# Recognition of a helical surface on a Nitrincola cytochrome

An arginine projects from a helix of the target, a putative cytochrome c′ from Nitrincola, and engages the starting antibody Fv through both a salt bridge and a hydrogen bond. Around it lies a largely helical surface rich in charged and amide side chains. All structures and binding effects described here are inferred by computation, not measured.

Target sequence: MKKVALTCLTASLLFGSGMALADAAASVEYRQSVFKVVKWHMDSLGAMARGDVEFNADAAVHHARQVNAMSYMAQEGFGEGTLGGDAKPEIWSNWDQFAGGMERFQEVSGALVVAAEEGSLQALRPAVGQMGQTCRTCHDNFRN

Starting Fv: VH: EVQLVESGGGLVQPGGSLRLSCAASGYTFSKYDIHWVRQAPGKGLEWIGGIDTRSGLTIFSPKFKGRFTISADTSKNTAYLQMNSLRAEDTAVYYCARDAFGSAFGYWGQGTLVTVSS VL: DIQMTQSPSSLSASVGDRVTITCRASSSVTNLPVHWYQQKPGKAPKLLIYSTDELQSGVPSRFSGSRSGTDFTLTISSLQPEDFATYYCQQDYNEPTFGQGTKVEIK

Numbering runs sequentially along each chain, not by an antibody scheme, and binder residues are marked VH or VL.

## VL CDR3 and the VH loops

With VL N94V, the predicted affinity of the binder for the target stays about where it was. VL Asn94 only grazes that arginine, target Arg136, whereas valine rests against it and makes a backbone hydrogen bond. The pose shifts, and VL Arg67 gains a hydrogen bond to the backbone of target Arg50. The added contacts bring no clear advantage, and the edit is not kept.

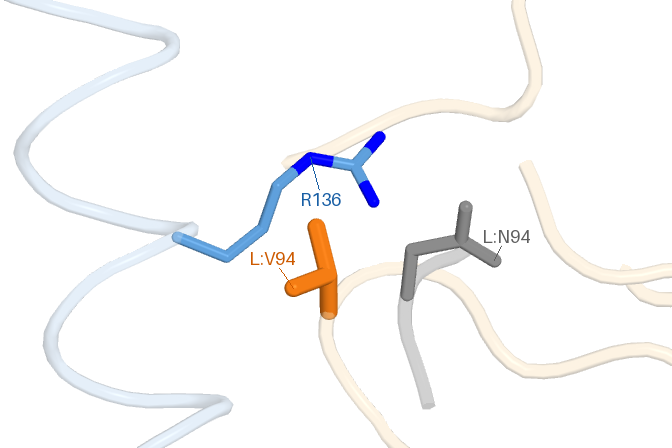
VL N94V beside target Arg136, with the old side chain in gray, the new one in orange and the target in blue. Only one of the repeated predictions is pictured each time, with dashes for its possible hydrogen bonds; a bond that most other predictions lack is treated as absent in the text.

Upon VH L57R, the complex is predicted to form less readily. VH Leu57 lies against target Gln97, Asn141 and Phe142, while the arginine variant cannot be placed reliably. A long, charged side chain probably suits this partly aromatic patch less well, and leucine stays.

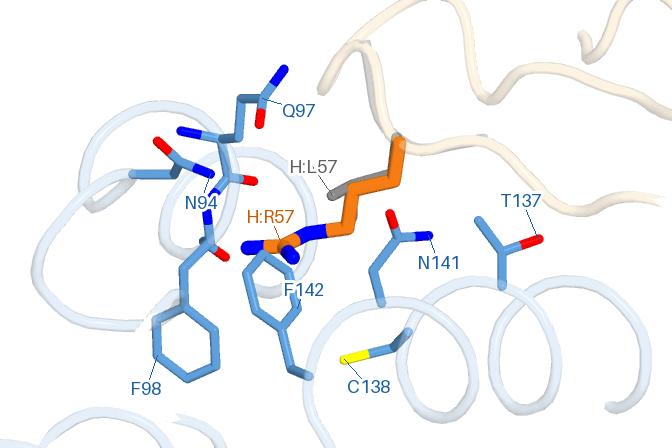
VH L57R, laid onto the earlier pose, near target Gln97, Asn141 and Phe142.

Where VH L57H is made, the binder's computed affinity slips. The leucine's packing again gives way to an uncertain pose. Histidine is usually uncharged, so its polarity or flat shape may be the difficulty, and it is not adopted.

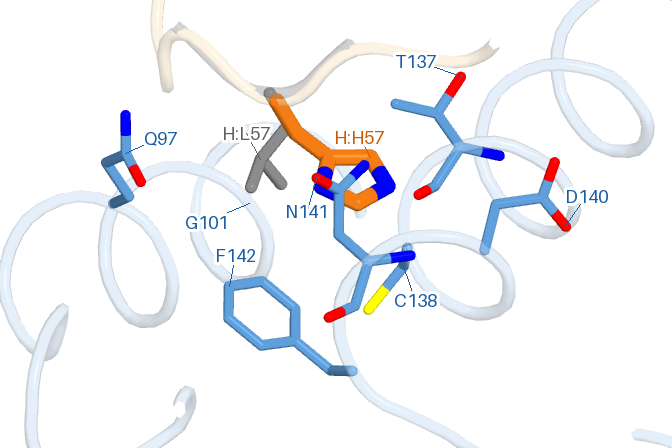
VH L57H, superimposed on the earlier pose, among target Gln97, Thr137, Asn141 and Phe142.

Predicted affinity for the VH K31E variant goes down. VH Lys31 makes a backbone hydrogen bond with target Arg104, and no dependable pose emerges with glutamate. Such a bond need not depend on lysine, but target Glu107 lies nearby and may repel a new carboxylate. Lysine is retained.

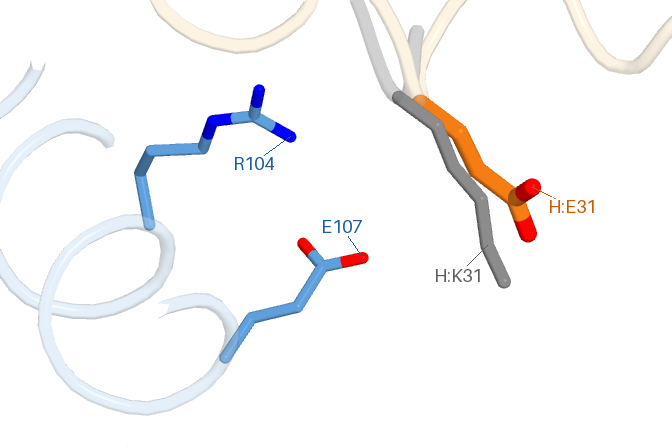
VH K31E with target Arg104 and Glu107.

What VL E95K does to modelled binding, relative to the best design so far, is improve it. VL Glu95 has only a glancing contact with target Arg136, whereas lysine forms a salt bridge with target Asp140. Reversing the charge plausibly turns an acidic neighbor into a partner. The edit is carried forward.

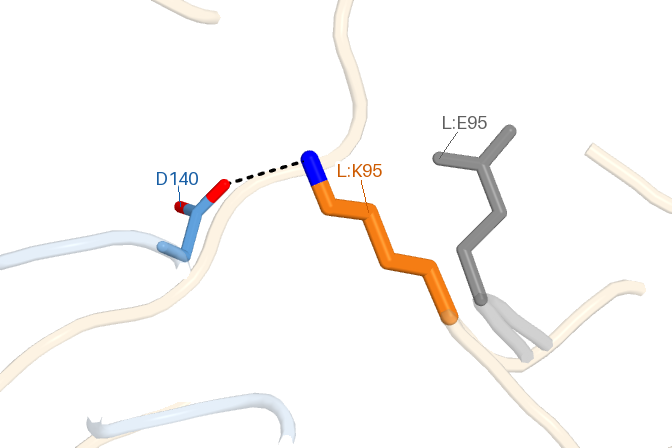
VL E95K with target Asp140.

With VH L57S, predicted affinity falls sharply. In the best design so far, VH Leu57 sits against target Asn141 and Phe142, but the serine variant has no well-defined pose. A small hydroxyl-bearing side chain probably cannot replace the leucine's nonpolar surface, and the edit is dropped.

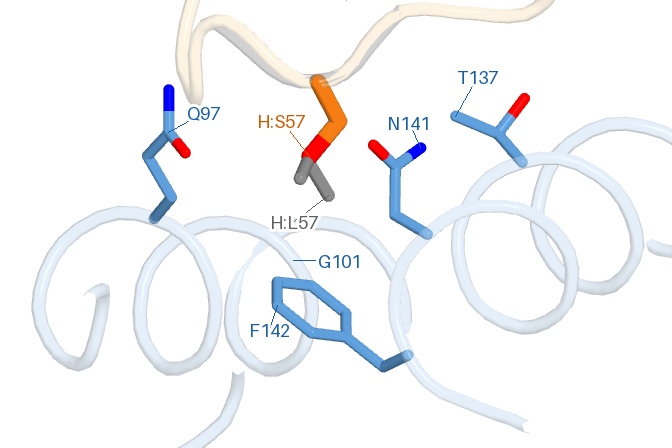
VH L57S, laid onto the earlier pose, near target Gln97, Asn141 and Phe142.

## The VL face from target Gln122 to Arg136

Upon VL Y93F, the complex is expected to form less readily. VL Tyr93 makes a backbone hydrogen bond with target Arg136, and with phenylalanine the placement becomes uncertain. Only a hydroxyl is removed, and the contacts do not establish why it matters. Tyrosine stays.

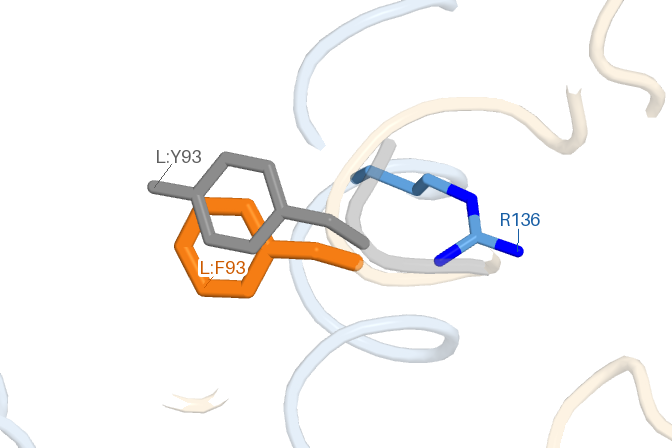
VL Y93F with target Arg136.

Where VL E54F is made, the binder's predicted affinity climbs. VL Glu54 forms a salt bridge with target Arg125 in the starting design, but in the best design so far it only leans on target Gln122. Phenylalanine packs against both, probably because a ring offers a broad face to their methylenes and planar end groups. Elsewhere, VL Ser51 meets target Arg125, and VH Ser30 gains a backbone hydrogen bond with target Arg104. The edit is kept.

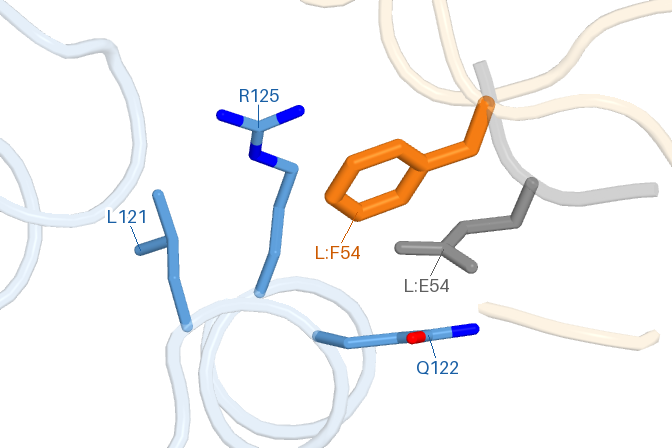
VL E54F beside target Leu121, Gln122 and Arg125.

Predicted affinity for the VL N94E variant goes up. By this stage VL Asn94 makes a backbone hydrogen bond with target Arg136, which glutamate scarcely reaches. Meanwhile, VH Gly102 gains a backbone hydrogen bond with target Gln130. The local contacts do not explain the gain, although that distant bond or longer-range attraction to the arginine might contribute. This variant becomes the best design so far.

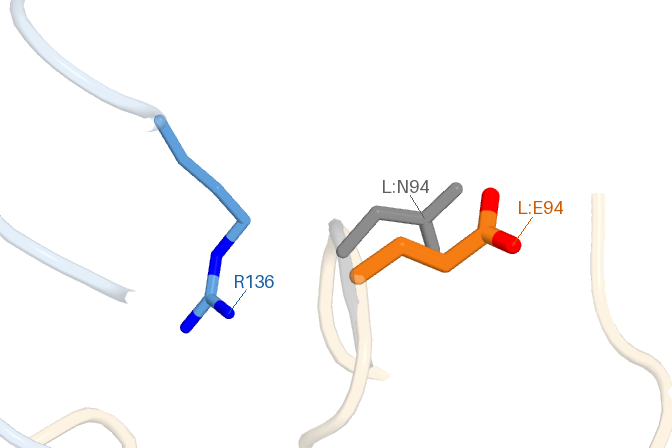
VL N94E with target Arg136.

## VH CDR2 along the target helix

What VH S55D does to computed binding is reduce it greatly. VH Ser55 fits against target Gly100 and makes a backbone hydrogen bond with target Gln97, while aspartate leaves the pose unresolved. Glycine lets a partner approach a helix closely, which may leave too little room for a carboxylate and its surrounding water. Serine remains.

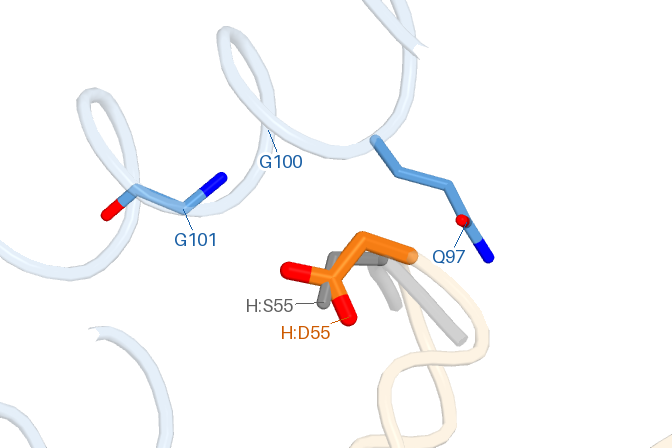
VH S55D beside target Gln97, Gly100 and Gly101.

With VH L57R, now made in the best design so far, predicted affinity falls steeply. Leucine contacts target Gln97, Asn141 and Phe142, and arginine once more yields no trustworthy pose. The intervening VL edits apparently do nothing to accommodate it, and it is again discarded.

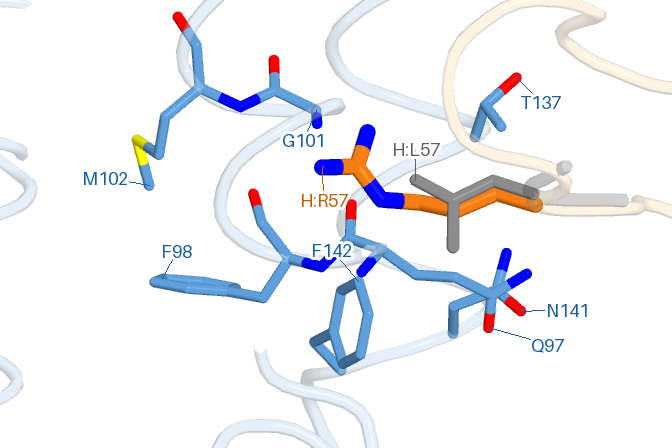
VH L57R, superimposed on the earlier pose, near target Gln97, Phe98, Asn141 and Phe142.

Upon VH R54L, the complex is predicted to form more readily. VH Arg54 makes a salt bridge with target Glu107, whereas leucine settles against target Glu103 and Arg104. Charged residues have hydrocarbon stems, and covering these may be worth more than an ion pair that competes with water. Removing a positive charge near target Arg104 could also help. Leucine is carried forward.

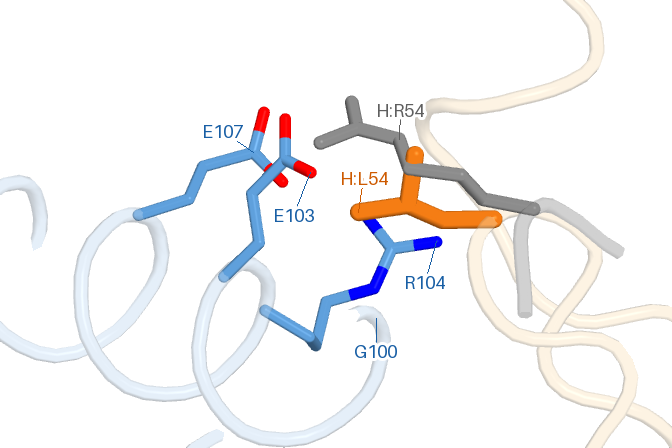
VH R54L among target Gly100, Glu103, Arg104 and Glu107.

## The CDR3 loops and the patch at target Phe142

Where VH A100G, VH F101D and VL E94G are made together, modelled affinity climbs. VH Ala100 has no persistent target contact, and glycine just brushes target Gln130. VH Phe101 rests on target Pro126, while aspartate finds no steady partner. VL Gly94 restores the backbone hydrogen bond with target Arg136 that glutamate lacks.

Other contacts rearrange. Target Arg104 gains a salt bridge with VH Asp33 and loses its backbone hydrogen bond with VH Lys31. VH Ser103 trades a hydrogen bond to target Gln133 for packing against target Gly129. VL Tyr50 gains a hydrogen bond to target Gln122, and VH Gly102 loses its bond to target Gln130. The new glycines may let the loops reseat, but no single edit can be credited. All three are kept.

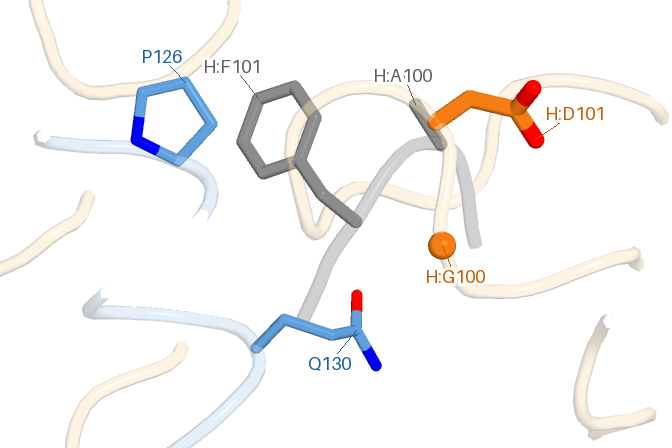
VH F101D and VH A100G with target Pro126 and Gln130.

Predicted affinity for the VH L57T variant goes far down. Threonine touches target Gln97, Asn141 and Phe142, just as leucine does, and VH Lys31 regains its backbone hydrogen bond with target Arg104. However, contacts are lost between VH Ile59 and target Asp140, VL Tyr50 and target Gln122, and VL Ser51 and target Arg125. The shorter, more polar side chain may reach the same patch only at the expense of fit elsewhere. Leucine stays.

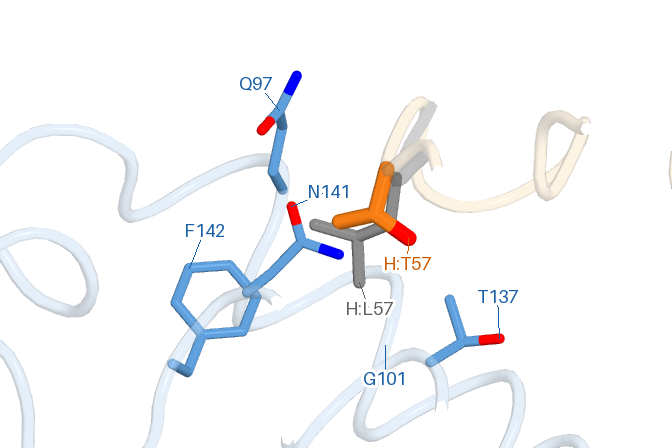
VH L57T near target Gln97, Asn141 and Phe142.

## The interface as a whole

The best design overall carries VH R54L, A100G and F101D with VL E54F, N94G and E95K. It is predicted to bind far better than the starting Fv, and its interface is modelled with confidence.

Final Fv: VH: EVQLVESGGGLVQPGGSLRLSCAASGYTFSKYDIHWVRQAPGKGLEWIGGIDTLSGLTIFSPKFKGRFTISADTSKNTAYLQMNSLRAEDTAVYYCARDGDGSAFGYWGQGTLVTVSS VL: DIQMTQSPSSLSASVGDRVTITCRASSSVTNLPVHWYQQKPGKAPKLLIYSTDFLQSGVPSRFSGSRSGTDFTLTISSLQPEDFATYYCQQDYGKPTFGQGTKVEIK

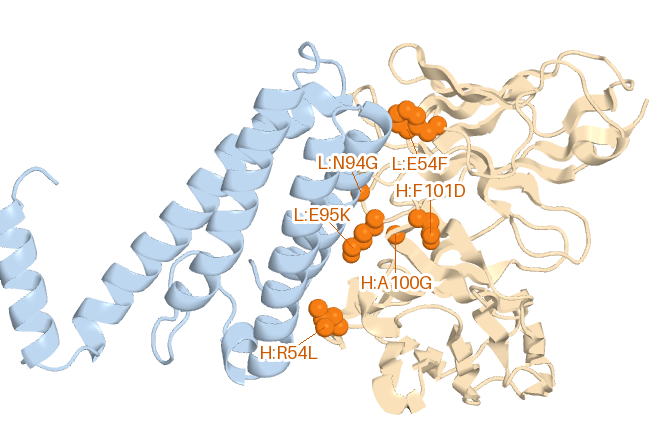
The final complex, with the target in pale blue, the binder in pale orange and side chains that differ from the start as orange spheres.

The predictions favor nonpolar side chains at selected points on this polar surface: VH Leu57 against target Gln97, Asn141 and Phe142, VH Leu54 against target Glu103 and Arg104, and VL Phe54 across target Leu121, Gln122, Arg125 and Pro126. Complementary charges surround this packing. VL Lys95 pairs with target Asp140, and VH Lys31 with target Glu107. In contacts that no edit tests directly, VH Asp33 and Asp52 meet target Arg104, VL Asp53 meets target Arg125, and VL Asp92 meets target Arg136.

The models also prefer a small serine at VH 55 and tyrosine at VL 93, while VL 94 accepts varied side chains. They disfavor acidic residues at VH 31, VH 55 and VL 95, loss of the VL Tyr93 hydroxyl and, most consistently, a polar or charged replacement for VH Leu57.